# Mutating a minibinder against ribosomal protein L13

The target is the 50S ribosomal protein L13 from the DPANN group of archaea.

Target sequence: MIMVIAINGEGLVLGRLASFTAKKISQENVEIIIYNAKKIVVSGQKKDILRRYQQRRKKGDPIRGPFFPRTSVGIVRRAVRGMLGHTSPKGKARFKLLKVYEREDYGDAKDIIKVEVKTAKALEKSKYMTIGKLSQELGY

Starting binder sequence: NEEEEEFEEEILEEIEGNIPDMDPMELFIKIIIIESEIPEENERGQSVIKKLKNRLSELEEEEKEQ

Backbone model:
């Protein structure tokens, strides 16, 4: 039986959460559910973050749309995937252990353990932008 | 601060080791992550950003040639 851990993404910094998640999966072979993905944050000035993401989006075909994942779930999955080596058979199996949900509800969870990742928590005085707001500004 | 530096090194090592497997969006996301979460004075962080940007440029040039 694979243990399932649920992490509330609200207020957690993307890179730190992704690193924790990738390490946990790799070392313990656990399934991780990250929920409230739209409330995960990217540190930094809002205008600078938006400019950089919009600039990257413009490098794609503007008529056919961006090559960049635009959903909160997609952004978070890509942040974790890039730390798992997903092209190998081992990395592909590890990536399957990750579930990401946009909302607060992740279904009935009889065997799910909720874990708070305090080391990824954004400081109140830090400047940041939520992934949900970022996704909305990119055209969702 | 020793714990913070150790954490930074772990993130950077994980990112650097996975660069060959990343697509252009993963590379971009990692550049953003390092620039926002790793201090600018961290020399390894700047080195990894350079590697990420170089790899992203390589993939973008391949895309144009198609």
């Amino acid at each position: 039986m694979i243990m399932v851990i649920a992490i509330n993404g609200e207020g957690l910094v993307l890179g730190r959460l992704a690193s924790f998640t990738a390490k946990k999966i790799s070392q313990e072979n656990v399934e991780i559910i990250i929920y409230n993905a739209k409330k995960i944050v990217v540190s930094g000035q809002k205008k600078d973050i938006l400019r950089r993401y919009q600039q990257r989006r413009k490098k794609g075909d503007p008529i056919r749309g961006p090559f960049f994942p635009r959903t909160s779930v997609g952004i978070v999955r890509r942040a974790v995937r890039g730390m798992l080596g997903h092209t190998s058979p081992k990395g592909k199996a590890r990536f399957k252990l990750l579930k990401v949900y946009e909302r607060e509800d992740y279904g009935d969870a009889k065997d799910i353990i909720k874990v708070e990742v305090k080391t990824a928590k954004a400081l109140e005085k830090s400047k940041y932008m939520t992934i949900g707001k970022l996704s909305q500004e990119l055209g969702y | 601060n020793e714990e913070e530096e150790e954490f930074e090194e772990e993130i950077l090592e994980e990112i650097e080791g996975n660069i060959p497997d990343m697509d252009p969006m993963e590379l971009f996301i990692k550049i953003i992550i390092i620039e926002s979460e790793i201090p600018e004075e961290n020399e390894r962080g700047q080195s990894v950003i350079k590697k990420l940007k170089n790899r992203l440029s390589e993939l973008e040039e391949e895309e144009k040639e198609q």

All structures and outcomes here are model predictions, and experiments might show something different.

## Mutant 1: E63F

E63, in the binder's third helix, has no lasting contact with the target. With E63F the design is level by the score, and the starting sequence remains the running best. The phenylalanine finds no steady partner either, which probably explains the indifference.

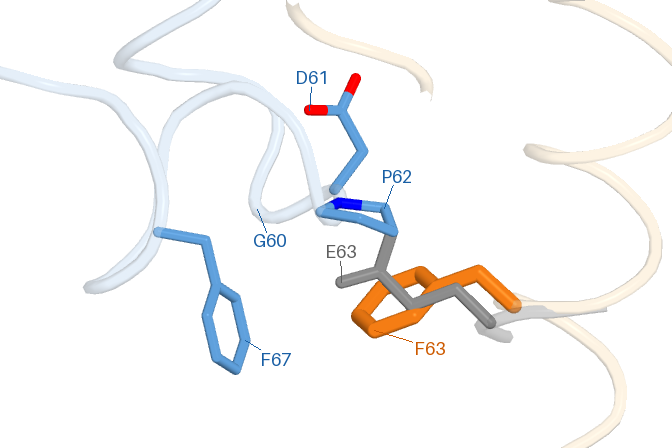
E63F is shown with target G60, D61, P62 and F67, with the old side chain gray, the new one orange and target residues blue. Each close-up shows one of several predicted models, with close polar atoms joined by dashes; the text goes by what most predictions agree on, which may be fewer bonds.

## Mutant 2: D21F/F28M

Binder D21, in helix 1, hydrogen-bonds to target T87, while F28, in helix 2, lies against target R52, Y53 and R56. The mutant ties with the running best and is set aside. F21 still touches T87 without the hydrogen bond, and M28 exchanges target R52 for I49, so similar packing may be enough at both sites.

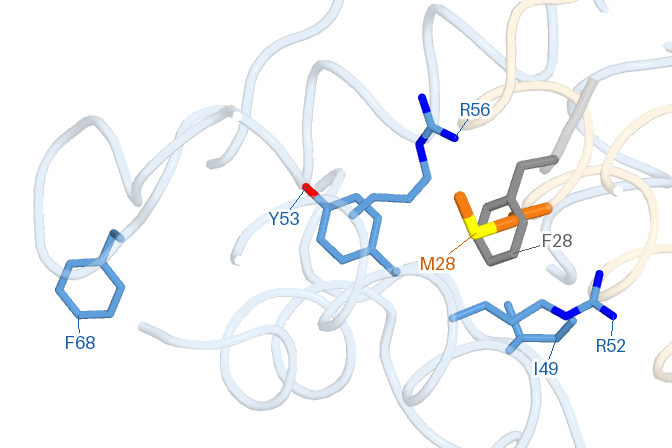
F28M is shown with target I49, R52, Y53, R56 and F68.

## Mutant 3: K30M

Binder K30, in helix 2, hydrogen-bonds to the backbone of target R78 and A79 and rests against G82 and M83. K30M is superior by the score and becomes the running best. Methionine gives up those bonds and contacts target A79 and M83. This patch is largely nonpolar, and it probably suits an uncharged chain better than a lysine, whose charge is costly to remove from water.

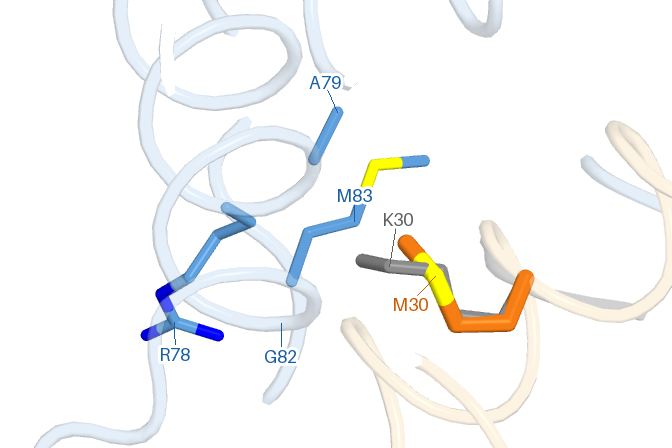
K30M is shown with target R78, A79, G82 and M83.

## Mutant 4: I32L

Binder I32, in helix 2, leans on target R52 and Y53. The score is essentially unchanged, and the mutation is not kept. Leucine turns to target V42 and I49 instead, apparently trading one adequate packing arrangement for another.

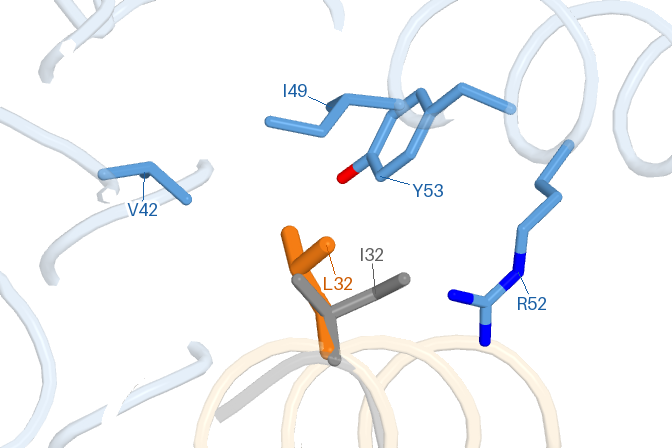
I32L is shown with target V42, I49, R52 and Y53.

## Mutant 5: I29V/S36T

In binder helix 2, I29 touches target A79, and S36 meets target S43 through packing and a backbone hydrogen bond. Superior by the score, this pair joins K30M in the running best. V29 now reaches target F68 and P69 as well as A79, T36 contacts V42, and binder E35 gains a hydrogen bond to target Y53. The smaller valine may let the helix settle into a nonpolar hollow, but neither mutation is tested alone.

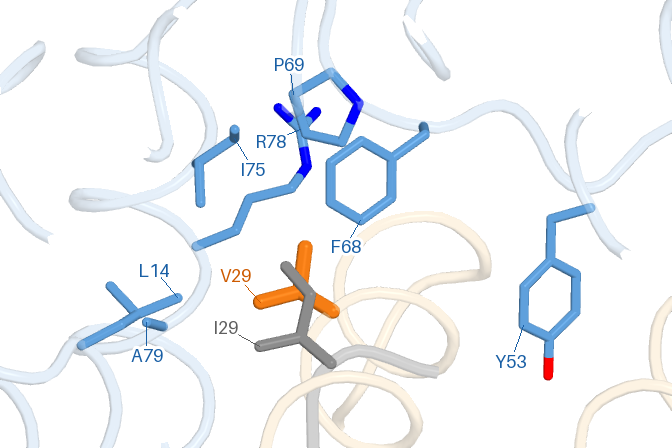
I29V is shown with target L14, Y53, F68, P69, I75, R78 and A79.

## Mutant 6: F28Y/E37R

Binder F28 now lies against target Y53, P66 and F68. E37, further along helix 2, touches target V13 and G15 and hydrogen-bonds to the backbone of G15 and R16. By the score this mutant is far inferior, and it is discarded. Y28 keeps aromatic neighbours in target Y53, F67 and F68, whereas R37 loses the backbone bonds and places a positive charge beside target R16. The charge reversal is the likelier cause, although the tyrosine cannot be excluded.

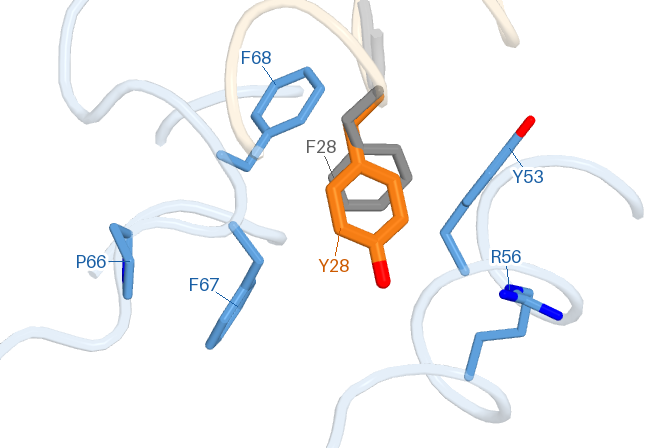
F28Y is shown with target Y53, R56, P66, F67 and F68.

## Mutant 7: F28I/I32L

Binder F28 and I32 both contact target Y53 and F68, and F28 also meets P66. The score does not separate this mutant from the running best, which stands. I28 retains target Y53 and F68, while L32 touches V42, F68 and L134. This surface seems to accept aliphatic side chains about as readily as an aromatic ring.

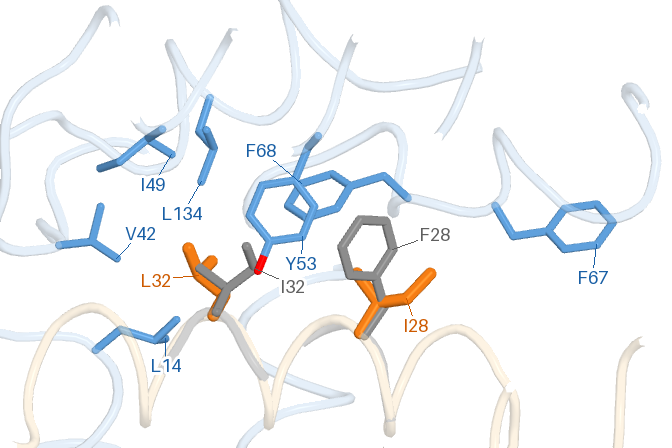
F28I/I32L is shown with target L14, V42, I49, Y53, F67, F68 and L134.

## Mutant 8: P24I/I32L

Binder P24, early in helix 2, has no stable partner, and I32 sits against target Y53 and F68. The result is a tie by the score, so neither mutation is retained. I24 only grazes target F67, and L32 contacts V42 and L134, which again suggests that leucine relocates the packing without improving it.

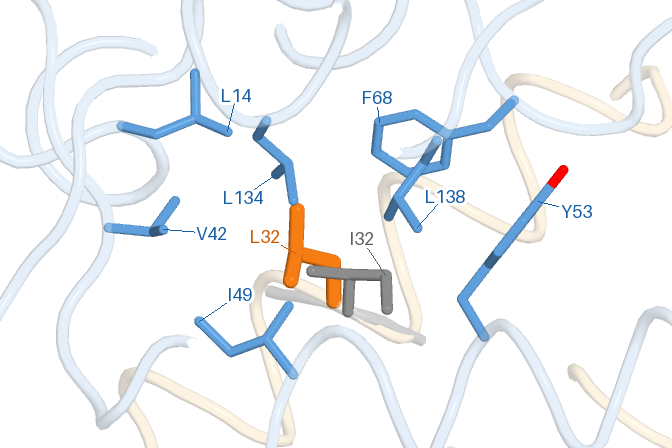
I32L is shown with target L14, V42, I49, Y53, F68, L134 and L138.

## Mutant 9: F7I/E14L

In binder helix 1, F7 rests on target R16 and S19, while E14 only brushes target S19, G82 and M83. The mutant proves superior by the score, and both mutations enter the running best. I7 contacts target R16 and T119, and L14 fits against S19, K23 and M83. Leucine plausibly covers the methionine and the hydrocarbon stem of the lysine better than glutamate does, though the gain belongs to the pair.

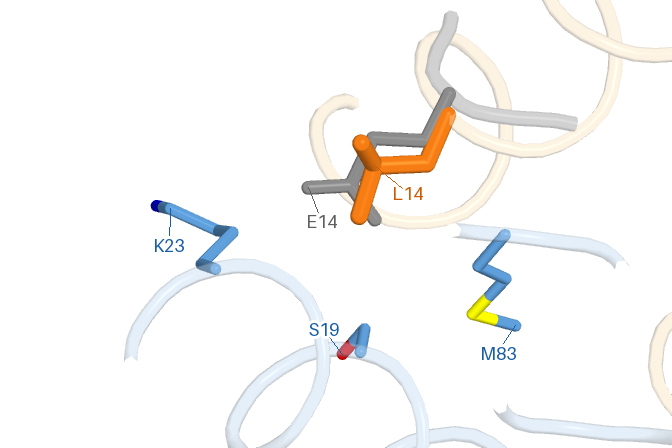
E14L is shown with target S19, K23 and M83.

## Mutant 10: E37D/E63A

Binder E37 touches target V13 and G15 and bonds to the backbone of G15 and R16, while E63 has no steady partner. The score hardly moves, and the running best is unchanged. D37 keeps target V13 and the G15 bond and adds hydrogen bonds to S43, while A63 remains unengaged. The shorter acid apparently finds equivalent partners.

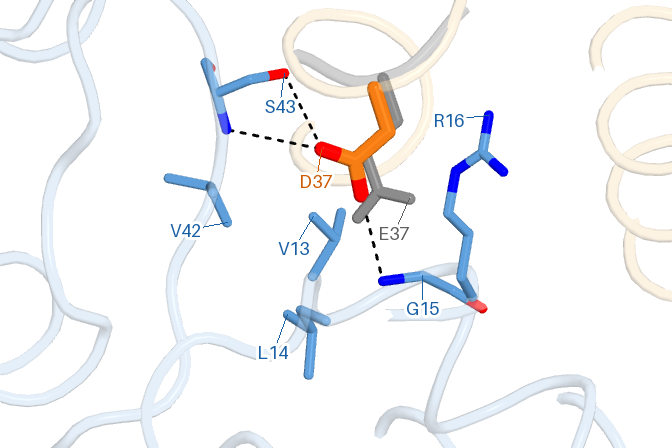
E37D is shown with target V13, L14, G15, R16, V42 and S43.

## Mutant 11: E8D/V29E

Binder E8, in helix 1, has only marginal contact with target R16, and V29 nestles against target F68, P69 and A79. This mutant is inferior by the score and is dropped. The binder shifts, with D8 forming a salt bridge to target K23 and E29 bonding to target Y53 and R78. Binder I7 and I11 both lose target R16. The new polar contacts probably fail to repay the lost nonpolar fit at position 29, although E8D may contribute.

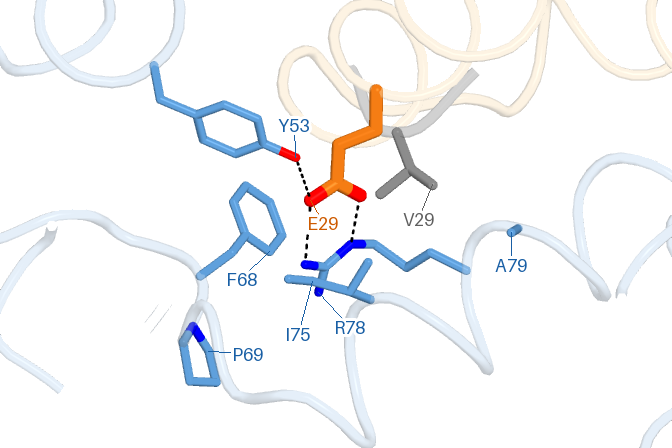
V29E is shown with target Y53, F68, P69, I75, R78 and A79.

## Mutant 12: E16D/E37D

Binder E16, in helix 1, makes no lasting contact, whereas E37 engages target V13, G15 and R16. The two designs are comparable by the score, and the running best stays. D16 is also unengaged, while D37 touches target V13 and V42 and bonds to the S43 backbone. Either acid seems able to find a backbone partner here.

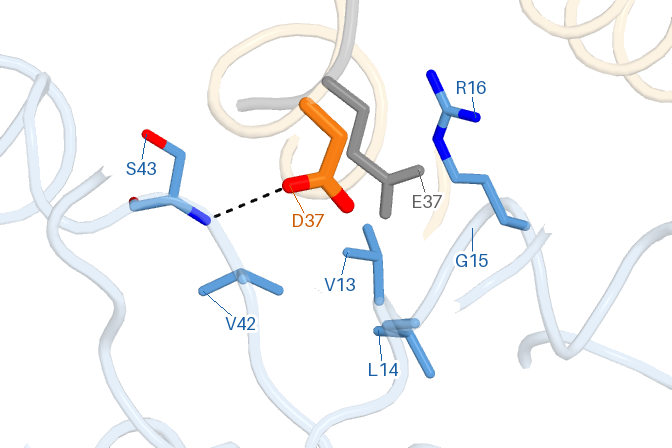
E37D is shown with target V13, L14, G15, R16, V42 and S43.

## Mutant 13: M25Y/K64N

Binder M25, in helix 2, lies among target F67, P69, R78 and Y140, and K64, in helix 3, has no steady contact. No clear difference in score emerges, so the pair is not adopted. The binder shifts, and Y25 meets target Y53, F68, P69 and R78, while N64 stays free. Binder F28 and V29 lose target F68, which may offset what the larger ring gains.

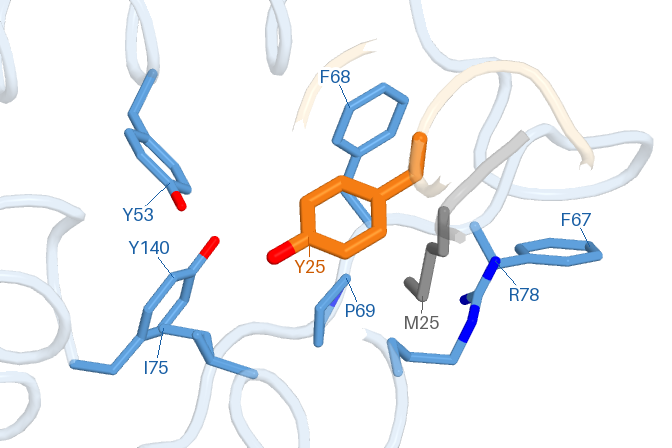
M25Y is shown with target Y53, F67, F68, P69, I75, R78 and Y140.

## Mutant 14: D21M/E63Q

Binder D21 hydrogen-bonds to target T87, and E63 lacks a partner. This mutant matches the running best by the score without replacing it. M21 lies along target G85 and T87, and Q63 skims target R64. As with phenylalanine at position 21, the hydrogen bond appears dispensable.

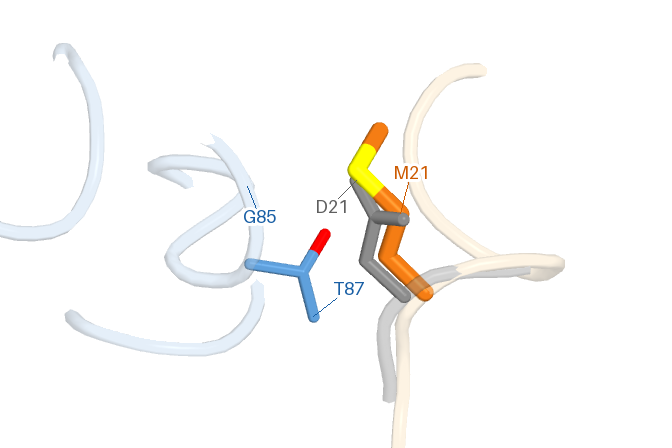
D21M is shown with target G85 and T87.

## Mutant 15: E63Q

Here the unengaged binder E63 is mutated alone. The score is much the same, and the glutamate is kept. Q63 again makes only glancing contact with target R64, probably too little to matter.

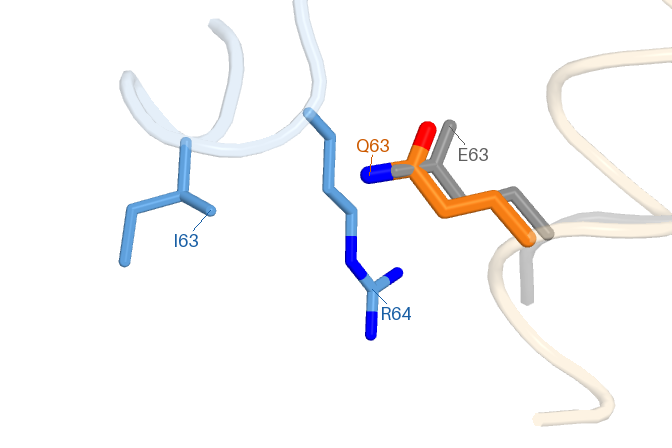
E63Q is shown with target I63 and R64.

## Mutant 16: M25P

Binder M25 contacts target F67, P69, R78 and Y140. With proline the design is on a par by the score, and the running best stands. P25 keeps only target F67 and R78, suggesting that the other contacts add little. Proline is often tolerated in the first turn of a helix, which may explain why it does no evident harm.

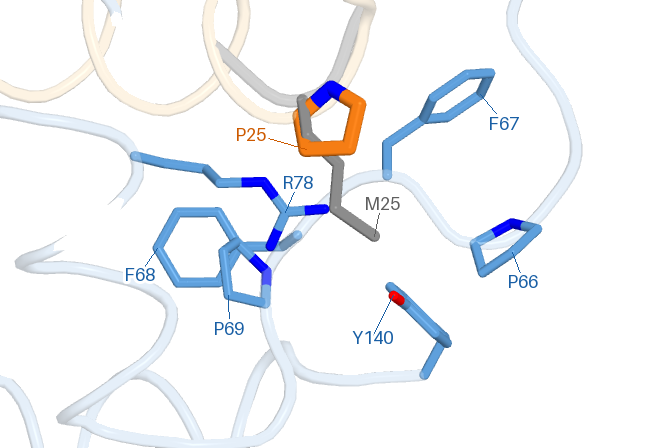
M25P is shown with target P66, F67, F68, P69, R78 and Y140.

## Mutant 17: P24I

In the running best, binder P24 just brushes target P66. The mutant is neither superior nor inferior by the score and is not carried forward. I24 settles against target F67, but binder E35 and T36 lose target K46, so gains and losses may cancel.

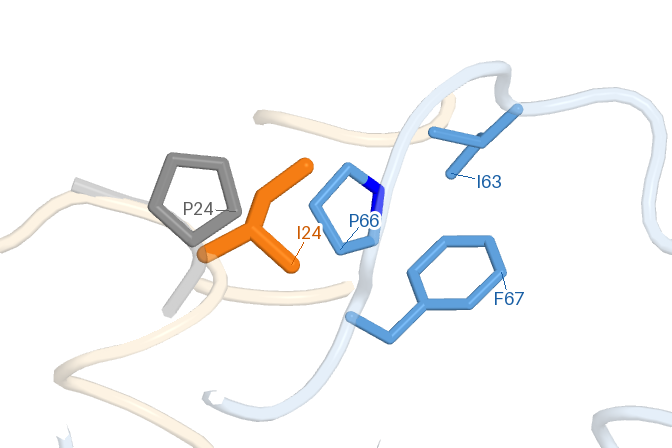
P24I is shown with target I63, P66 and F67.

## Mutant 18: M25Q/K53M

Binder M25 sits against target F67, P69, R78 and Y140, while binder K53, in helix 3, grazes target Y53. The score registers no real change, and both mutations are left behind. Q25 preserves most of the packing and hydrogen-bonds to target R78 and the F67 backbone, while M53 scarcely reaches target R56. Position 25 thus appears to accept polar as well as nonpolar residues.

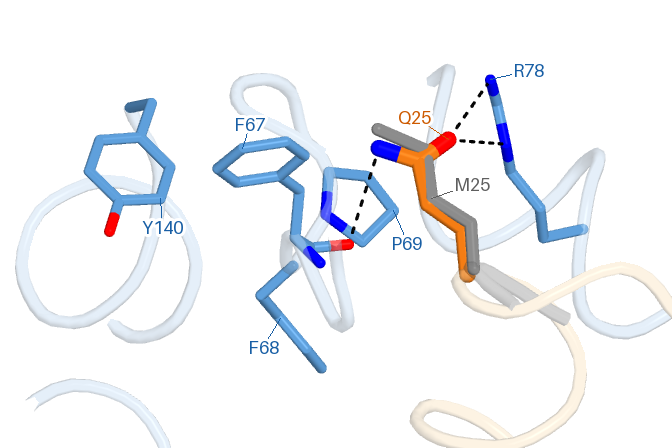
M25Q is shown with target F67, F68, P69, R78 and Y140.

## Mutant 19: E26D/E63I

Binder E26, in helix 2, lies against target R78 and G82 and forms a salt bridge with R81, while E63 has no steady contact. The mutant comes out inferior by the score and is rejected. D26 bridges to both arginines and I63 stays unengaged, but binder V29 loses target F68 and P69. Since other mutations at position 63 are tolerated, the shorter acid is the likelier cause, perhaps by drawing the helix out of position.

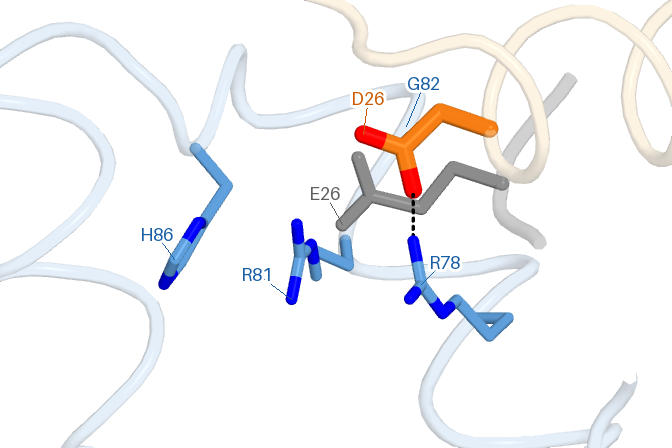
E26D is shown with target R78, R81, G82 and H86.

## The final design and what the target favors

The overall best is mutant 9, which carries F7I/E14L/I29V/K30M/S36T. It is far superior to the start by the score, and its interface is predicted with confidence.

Final binder sequence: NEEEEEIEEEILELIEGNIPDMDPMELFVMIIIIETEIPEENERGQSVIKKLKNRLSELEEEEKEQ

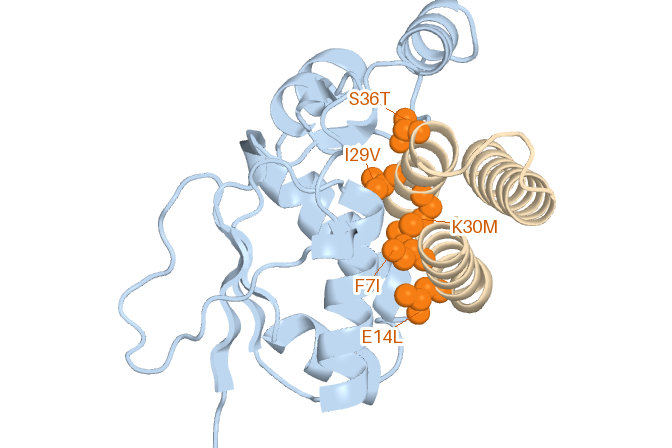
The final complex is shown with the target pale blue, the binder pale orange and the side chains that differ from the start as orange spheres.

The predictions favor a nonpolar centre on binder helix 2, with a small hydrophobic residue at position 29 against target F68, P69 and A79, and methionine at 30 against A79, G82 and M83. Binder positions 28 and 32, near target Y53, accept several hydrophobic shapes. On helix 1, the favored design places isoleucine at 7 against target R16 and leucine at 14 against S19, K23 and M83. These two arrive together, as do valine at 29 and threonine at 36, so their separate contributions are unknown.

Around this centre, the predictions favor acidic binder residues: glutamate at 26 facing target R81, and glutamate or aspartate at 37 near the backbone of target G15. Binder positions 21, 24, 25 and 63 tolerate substitution but yield no gain. On the evidence of paired mutations, the changes to avoid are a charge at 29, a shortened acid at 26 and, above all, a positive residue at 37 beside target R16.